Designing a minibinder against an Arthrobacter DUF1801 protein

Our target is a DUF1801 domain-containing protein from Arthrobacter, with this sequence: MEPAEPSALTDYLASLNHPMRSSVQKLREAILSVDPRIRENVKWHSPNFFLRDDFATFNLNRPQAVQVVLHTGAKPKPEHREITVADPRKVLRWAGRNRGVITFPSRAAADAGLEDFTDVVRQWVSQLE

The site spans several strands and neighboring loops, and we start from this helical, 63-residue minibinder: MKEFFENLTDEEIDKVLEFFEDYIIKNKGKFNLTEEEYDLFYAAMVFGPPEYLYEFYKVLFEQ

The predicted pose of the binder on its target:
């Protein structure tokens, strides 16, 4: 099966000058593996992922860390859409209603946390509908 | 007011963002934010620097 057309994110990552670029690529692939409907783009000069609305955006402003913000988009949603995550390893730092931050302070941490990260994303995505 | 946002901790930033969201929901119909204004909220939510918080504060309260 041929992949979808190259995205703006593919070009972005090819030229990304971040020490953890390889971790960004692995985390991107993990997000995309969760559901074939997930689309990707570049928004605010950062990797971004969406279904009906944006739900995951990278924050690469720290030179030695990768952060992924899980959210439900910029427009507020009804309160009854509370996302819940089984997160025994405390991967997700809740930063508000339906907004959580995952931080990897090194390539080693990102590698070690990849499976737990993918599981958190899967739970998140399953609740966007 | 700008200095207020510059001195917030991460936890305080999170609370400010939740307050902005609740304010938008509570005041639905009192103002219509443009796509660009929602995009500014998006930037504040994802990146959290004081200038985005202050600019969005101005969108909500100084119009």
């Amino acid at each position: 099966m041929e992949p979808a057309e190259p995205s703006a994110l593919t070009d972005y990552l090819a030229s990304l000058n971040h020490p953890m670029r390889s971790s960004v690529q692995k985390l991107r692939e993990a997000i995309l593996s969760v559901d074939p409907r997930i689309r990707e783009n570049v928004k605010w000069h950062s990797p971004n992922f969406f279904l009906r609305d944006d739900f995951a955006t990278f924050n690469l402003n720290r030179p030695q860390a990768v952060q992924v913000v899980l959210h439900t988009g910029a427009k507020p949603k009804p309160e009854h859409r509370e996302i819940t995550v089984a997160d025994p390893r405390k991967v997700l730092r809740w930063a508000g209603r339906n907004r959580g931050v995952i931080t990897f302070p090194s390539r080693a941490a990102a590698d070690a946390g990849l499976e737990d990260f993918t599981d958190v994303v899967r739970q998140w995505v399953s609740q966007l509908e | 007011m700008k200095e207020f946002f510059e001195n917030l901790t991460d936890e305080e930033i999170d609370k400010v963002l939740e307050f902005f969201e609740d304010y938008i929901i509570k005041n639905k119909g009192k103002f219509n934010l443009t796509e660009e204004e929602y995009d500014l909220f998006y930037a504040a939510m994802v990146f959290g620097p004081p200038e985005y918080l202050y600019e969005f504060y101005k969108v909500l309260f100084e119009q």

The target offers positive charges at Lys43, Arg62, Lys75, Arg93 and Arg99, and packing surfaces at Trp44 and Pro76. Every structure and binding effect here is computed, and none is measured in a laboratory.

We begin with p.Val16Leu/p.Glu21Gln/p.Tyr42Trp. In the binder, Val16 has no steady partner, Glu21 rests on target Pro76, and Tyr42 lies against target Lys43, Trp44, Thr57, His71 and Ala74, hydrogen bonding to Asn48 and Thr57. The swaps make predicted binding much weaker, and no reliable complex emerges. Tryptophan may be too bulky for this crowded spot.

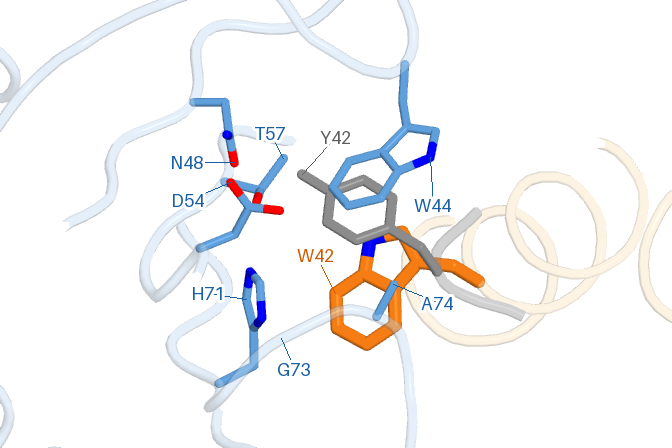
Here is p.Tyr42Trp, old side chain gray and new orange, with target residues including Trp44, Thr57 and His71 in blue. Dashes in these pictures mark polar contacts in a single prediction; the text counts only contacts that most of the models share.

Next comes p.Ile24Leu/p.Tyr38Trp/p.Leu40Ile. Binder Ile24 touches target Pro76, Tyr38 meets target Ala74 and Lys75, and Leu40 grazes target Trp44. Compared with the running best, still our starting design, this mutant produces looser predicted binding. Its placement is uncertain, so contacts cannot tell us why.

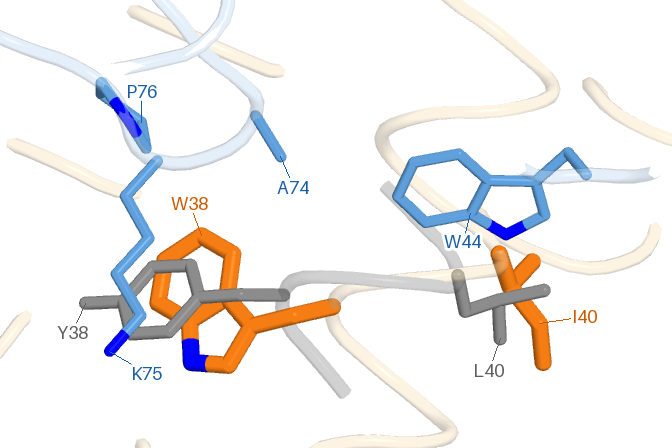
The swaps p.Tyr38Trp/p.Leu40Ile appear with target Trp44, Ala74, Lys75 and Pro76.

The mutant p.Ile24Leu/p.Tyr38Glu/p.Asp39Glu revisits those Ile24 and Tyr38 contacts and alters binder Asp39, which pairs with target Lys43 and hydrogen bonds to Trp44. It greatly weakens modelled binding, leaving no dependable pose. Losing the aromatic ring against the target loop may contribute.

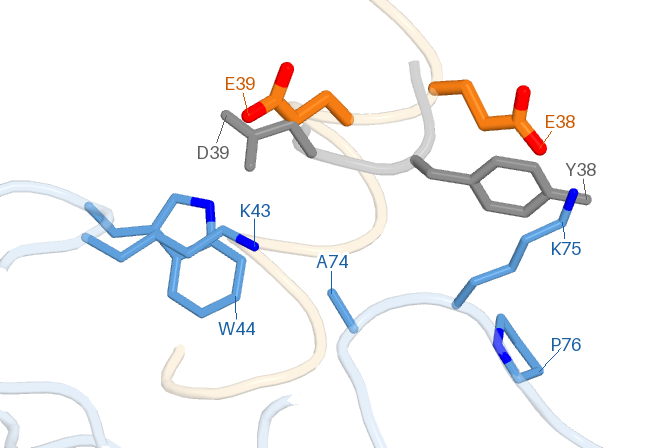
We see p.Tyr38Glu/p.Asp39Glu with target Lys43, Trp44 and Lys75.

In p.Glu21Asn/p.Glu35Asp, we shorten binder Glu21, on target Pro76, and Glu35, salt-bridged to target Lys75. Swapping these in is expected to leave a weaker binder. There is no trustworthy pose, but shorter side chains might struggle to reach their partners.

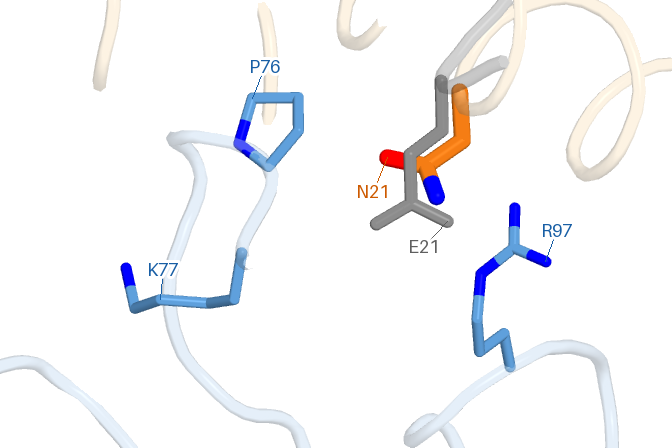
Overlaid on the earlier pose, p.Glu21Asn appears with target Pro76, Lys77 and Arg97.

Now consider p.Asp14His/p.Glu21Asp/p.Ile24Ala. Binder Asp14 forms salt bridges with target Arg93 and Arg99, while Glu21 and Ile24 lean on target Pro76. These swaps make computed binding far weaker, with no clear placement. Removing both the charge and some nonpolar surface is a plausible cause.

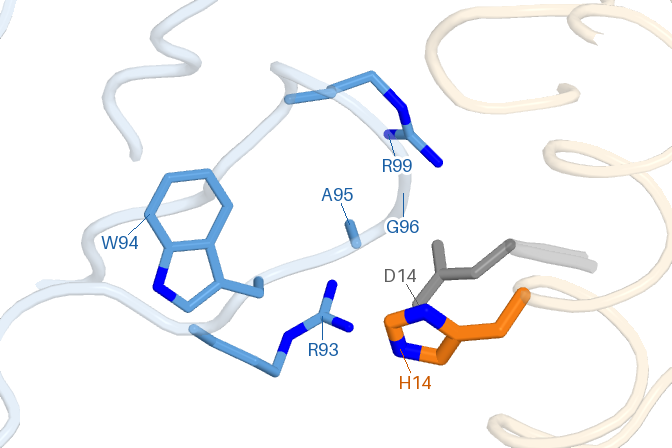
Overlaid on the earlier pose, p.Asp14His appears with target Arg93, Ala95 and Arg99.

With p.Asp10Glu/p.Asp39Glu/p.Tyr42Gly, we lengthen binder Asp10, which skims target Arg62, and Asp39, beside target Lys43 and Trp44, and remove the well-connected Tyr42 ring. Against the running best, this produces tighter predicted binding, and we keep all three swaps. Glu10 gains a salt bridge to target Arg93, Glu39 retains its predecessor's polar contacts, and Gly42 hardly meets the target. Longer reach or relief of crowding may outweigh the lost packing, though we cannot separate them.

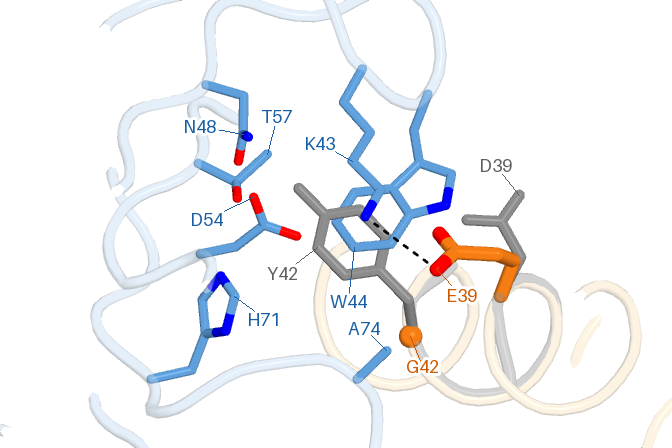
The swaps p.Asp39Glu/p.Tyr42Gly appear with target Lys43, Trp44, Thr57 and His71.

On that background comes p.Glu10Trp/p.Met45Ile. Binder Glu10 pairs with target Arg93, and Met45 lies against target His71 and Arg99. The mutant weakens predicted binding. Trp10 only brushes Arg62, and Ile45 keeps Arg99 but loses His71. Probably the missing charge, the shorter branched side chain, or both are responsible.

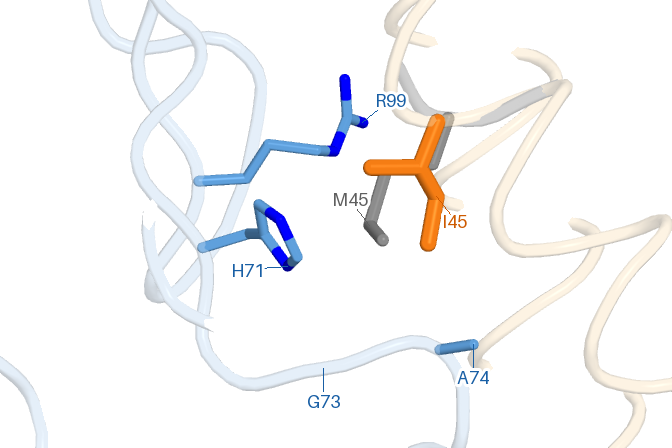
We see p.Met45Ile with target His71, Gly73, Ala74 and Arg99.

In p.Leu17Ile/p.Glu18Val/p.Glu37Asp, only binder Leu17 starts with a steady partner, target Arg99. Swapping these in is predicted to leave a stronger binder, and all three carry forward. Ile17 stays on Arg99, Val18 grazes target Ala95, Gly96 and Arg99, and Asp37 remains unengaged. Binder Glu10 also picks up a salt bridge to target Arg62, so the benefit may come from a subtle repositioning of the helix.

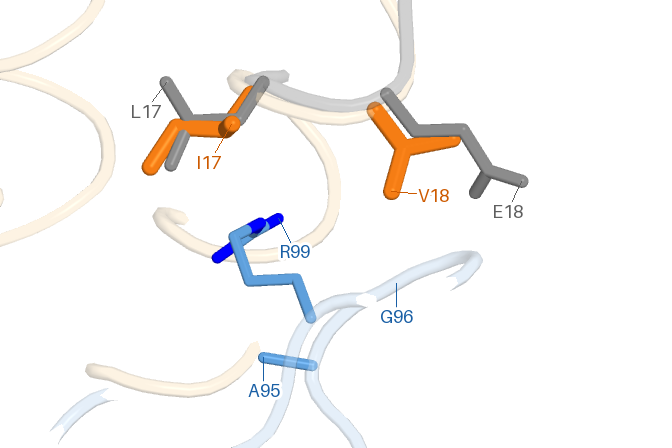
The swaps p.Leu17Ile/p.Glu18Val appear with target Ala95, Gly96 and Arg99.

Next, p.Glu35Gln/p.Tyr38Asn/p.Glu39Gln introduces amides. Binder Glu35 pairs with target Lys75, Tyr38 covers target Lys75 and Pro76, and Glu39 engages target Lys43 and Trp44. This makes modelled binding much weaker. Gln35 loses its hold, Asn38 keeps only Lys75, and Gln39 scarcely reaches Trp44. Shedding salt bridges, hydrogen bonds and packing together likely loosens this helix from the target.

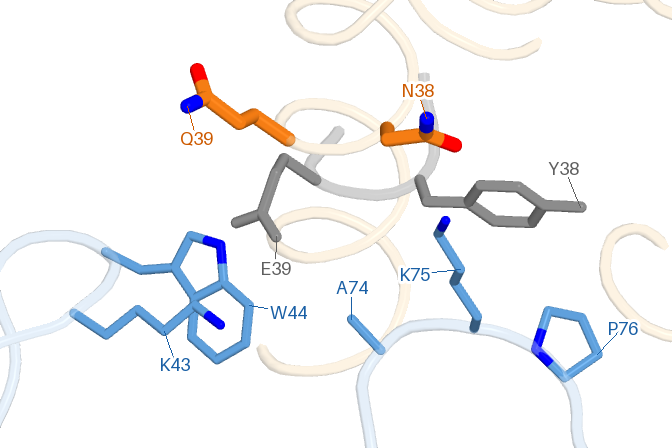
We see p.Tyr38Asn/p.Glu39Gln with target Lys43, Trp44, Lys75 and Pro76.

Take p.Glu21Val/p.Val46Met. Binder Glu21 sits on target Pro76, and Val46 nestles against target Trp44, Thr57 and Val69. Relative to the running best, the pair produces looser computed binding. Both positions keep their partners, and Met46 adds target His71, but binder Glu10 loses target Arg62, while Glu39 loses its salt bridge and a hydrogen bond. The larger methionine may nudge the binder out of place.

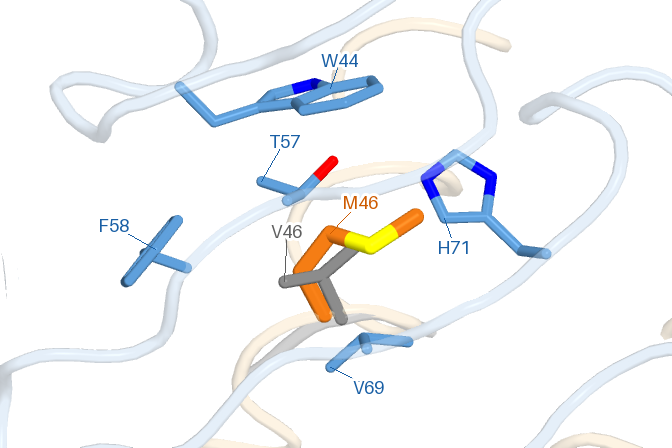
The swap p.Val46Met appears with target Trp44, Thr57, Val69 and His71.

In p.Glu10Lys/p.Glu21Ser/p.Phe47Tyr, binder Glu10 starts out bridging target Arg62 and Arg93, Glu21 touching target Pro76, and Phe47 meeting target Trp44, Ser46 and Asn59. The combination weakens predicted binding. Tyr47 adds hydrogen bonds to Ser46 and the Trp44 backbone, but Ser21 nearly loses Pro76, and Lys10 puts positive charge beside Arg62. That reversal plausibly costs more than the new bonds repay.

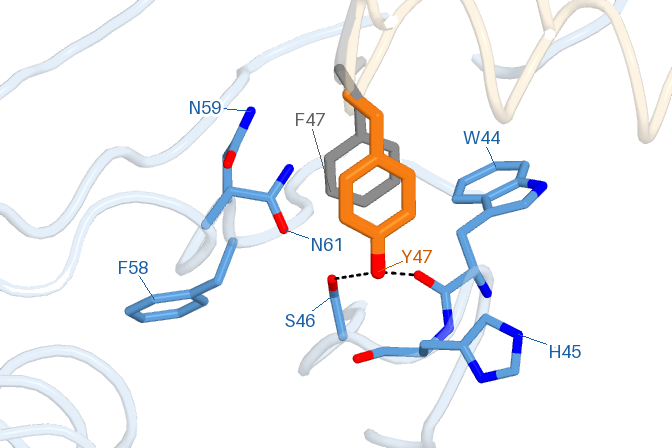
We see p.Phe47Tyr with target Trp44, Ser46, Asn59 and Asn61.

Then p.Glu10Asp/p.Asp37Glu/p.Met45Gln changes the same bridging Glu10, the unengaged Asp37, and Met45, on target His71 and Arg99. Swapping these in is expected to leave a weaker binder. Asp10 holds target Arg62 but loses Arg93, while Gln45 trades His71 for a hydrogen bond to the target's Ala74 backbone. This suggests that length matters alongside charge at position 10.

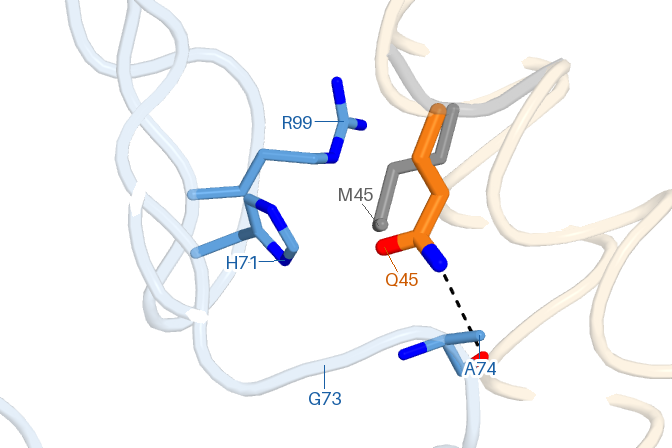
The swap p.Met45Gln appears with target His71, Ala74 and Arg99.

Consider p.Ile17Thr/p.Ala43Ile/p.Val46Ala. Binder Ile17 rests on target Arg99, Ala43 on target Trp44, and Val46 on target Trp44, Thr57 and Val69. The swaps make predicted binding far weaker, without a convincing complex. Crowding at 43, a cavity at 46 and added polarity at 17 could each contribute.

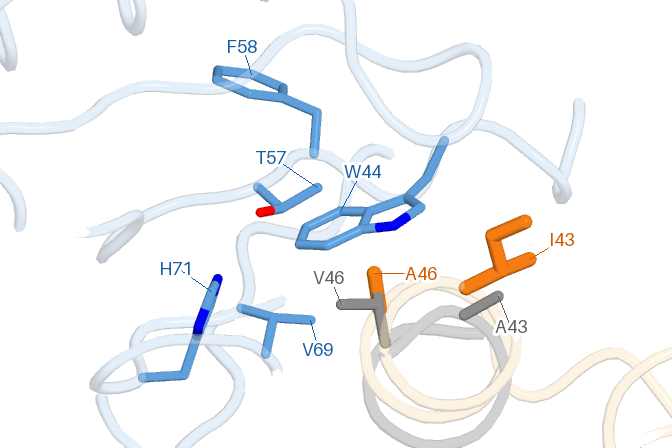
We see p.Ala43Ile/p.Val46Ala with target Trp44, Thr57 and Val69.

With p.Asp14Leu/p.Ile24Thr/p.Gly42Tyr, we replace binder Asp14, paired with target Arg93 and Arg99, Ile24, on target Pro76, and Gly42, which skims target Trp44 and Ala74. Compared with the running best, this produces much looser modelled binding and no reliable pose. Losing Asp14 is again a suspect, so we cannot simply blame the returning tyrosine.

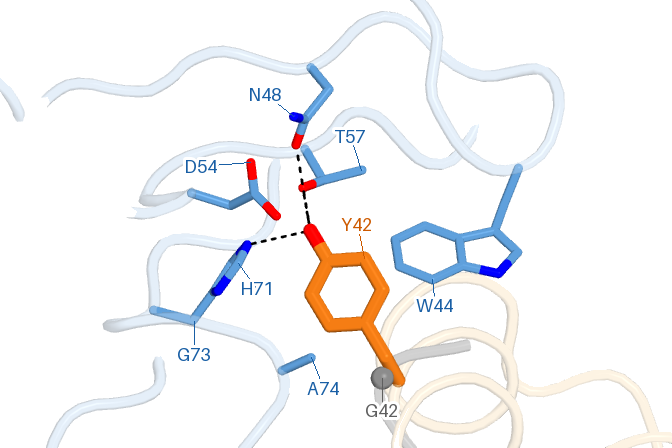
The swap p.Gly42Tyr appears with target Trp44, Asn48, Thr57 and His71.

Now we try p.Glu39Arg/p.Ala44Val. Binder Glu39 pairs with target Lys43 and hydrogen bonds to target Trp44, while binder Ala44 has no steady partner. The mutant improves predicted binding and becomes the running best. Arg39 gives up the salt bridge but lies along Lys43 and Trp44, keeping the backbone hydrogen bond, and binder Phe47 gains target Asn61. Packing may compensate for charge, or Val44, still off the interface, may help indirectly.

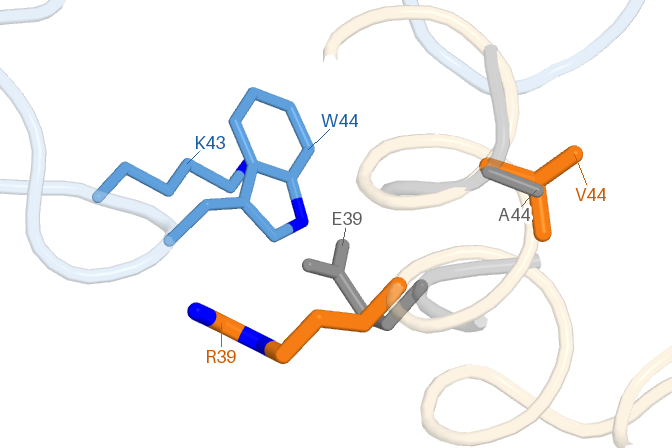
We see p.Glu39Arg/p.Ala44Val with target Lys43 and Trp44.

In p.Gly29Glu/p.Met45Lys/p.Pro49Lys, only binder Met45 begins with steady contacts, to target His71 and Arg99. Swapping these in is predicted to leave a stronger binder, and we keep them. Lys45 hydrogen bonds to the backbone of target Gly73 and Ala74 and lies against Ala74 and Arg99. Glu29 stays unengaged, Lys49 brushes target Asn61, and binder Phe41 gains target Pro76. Lysine's long chain and terminal amine plausibly suit the loop's carbonyls, though its effect is not isolated.

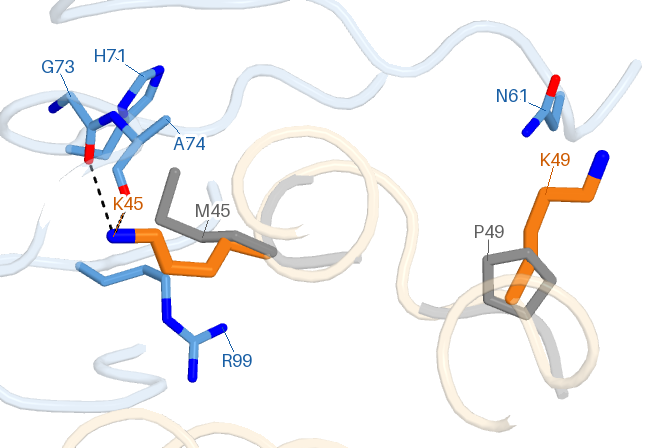
The swaps p.Met45Lys/p.Pro49Lys appear with target Asn61, Gly73, Ala74 and Arg99.

Next is p.Arg39Glu/p.Glu62Leu. Binder Arg39 lies against target Trp44 and the like-charged Lys43, and Glu62 has no steady partner. This leaves computed binding about the same, so the running best stays. Glu39 regains the salt bridge and keeps the backbone hydrogen bond, while Leu62 is unengaged. Charge pairing and packing seem roughly interchangeable here, which cautions against crediting arginine alone for the earlier gain.

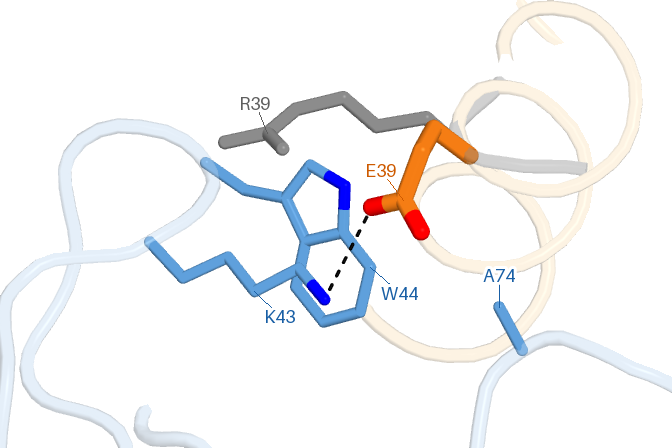
We see p.Arg39Glu with target Lys43, Trp44 and Ala74.

The mutant p.Arg39Glu/p.Phe41Tyr/p.Lys45Met repeats that swap at 39 and changes binder Phe41, on target Pro76, and Lys45, bonded to target Gly73 and Ala74. Against the running best, it produces looser predicted binding. Glu39 keeps only its backbone hydrogen bond, Tyr41 stays on Pro76, and Met45 touches target His71, Gly73 and Arg99 without hydrogen bonding. Since p.Arg39Glu seemed tolerable before, losing lysine's bonds is a likely cause, though Tyr41 may contribute.

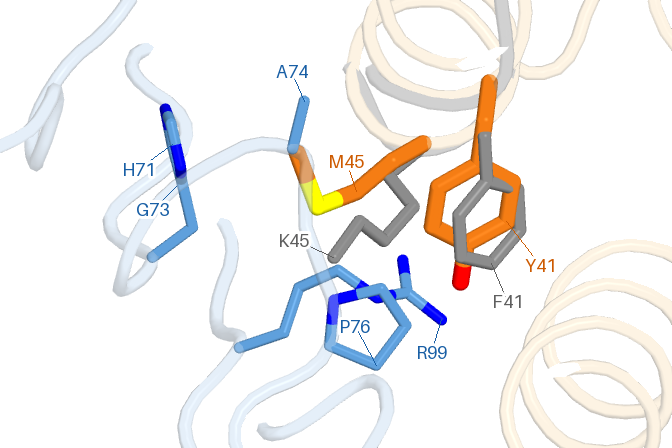
The swaps p.Phe41Tyr/p.Lys45Met appear with target His71, Gly73, Pro76 and Arg99.

The best design overall carries p.Asp10Glu/p.Leu17Ile/p.Glu18Val/p.Gly29Glu/p.Glu37Asp/p.Asp39Arg/p.Tyr42Gly/p.Ala44Val/p.Met45Lys/p.Pro49Lys. It has a confidently modelled interface and is predicted to bind far better than the start. Its sequence is: MKEFFENLTEEEIDKVIVFFEDYIIKNKEKFNLTEEDYRLFGAVKVFGKPEYLYEFYKVLFEQ

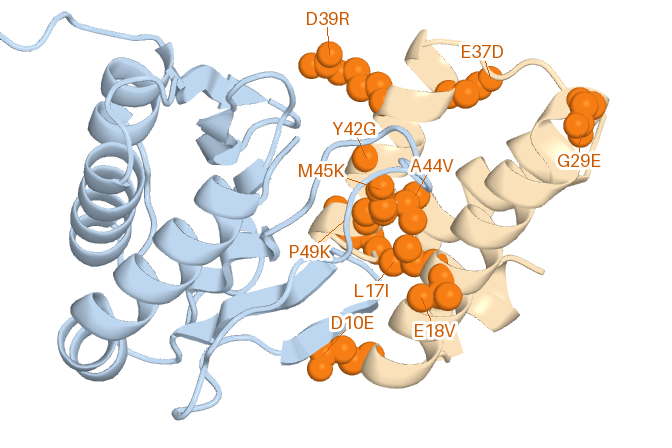
The whole complex shows the target in pale blue, the binder in pale orange, and side chains changed from the start as orange spheres.

So what does this target want? Bearing in mind that swaps always came in groups, the predictions favor acids facing its arginines: glutamate at binder position 10, long enough for target Arg62 and Arg93, and aspartate at 14 for target Arg93 and Arg99, with binder Ile17 alongside. Around target Lys75 and Pro76, they favor keeping binder Glu35 for charge and Glu21, Ile24, Ile25, Tyr38 and Phe41 for packing, with lysine at 45 reaching the loop's backbone.

Near target Trp44, they favor compact binder residues, Gly42, Ala43 and Val46, beside the aromatic Phe47, and either arginine or glutamate at 39 with its backbone hydrogen bond intact. They disfavor removing or reversing the acids at 10 and 14, trimming the side chains around target Pro76, and adding bulk at 42, 43 or 46.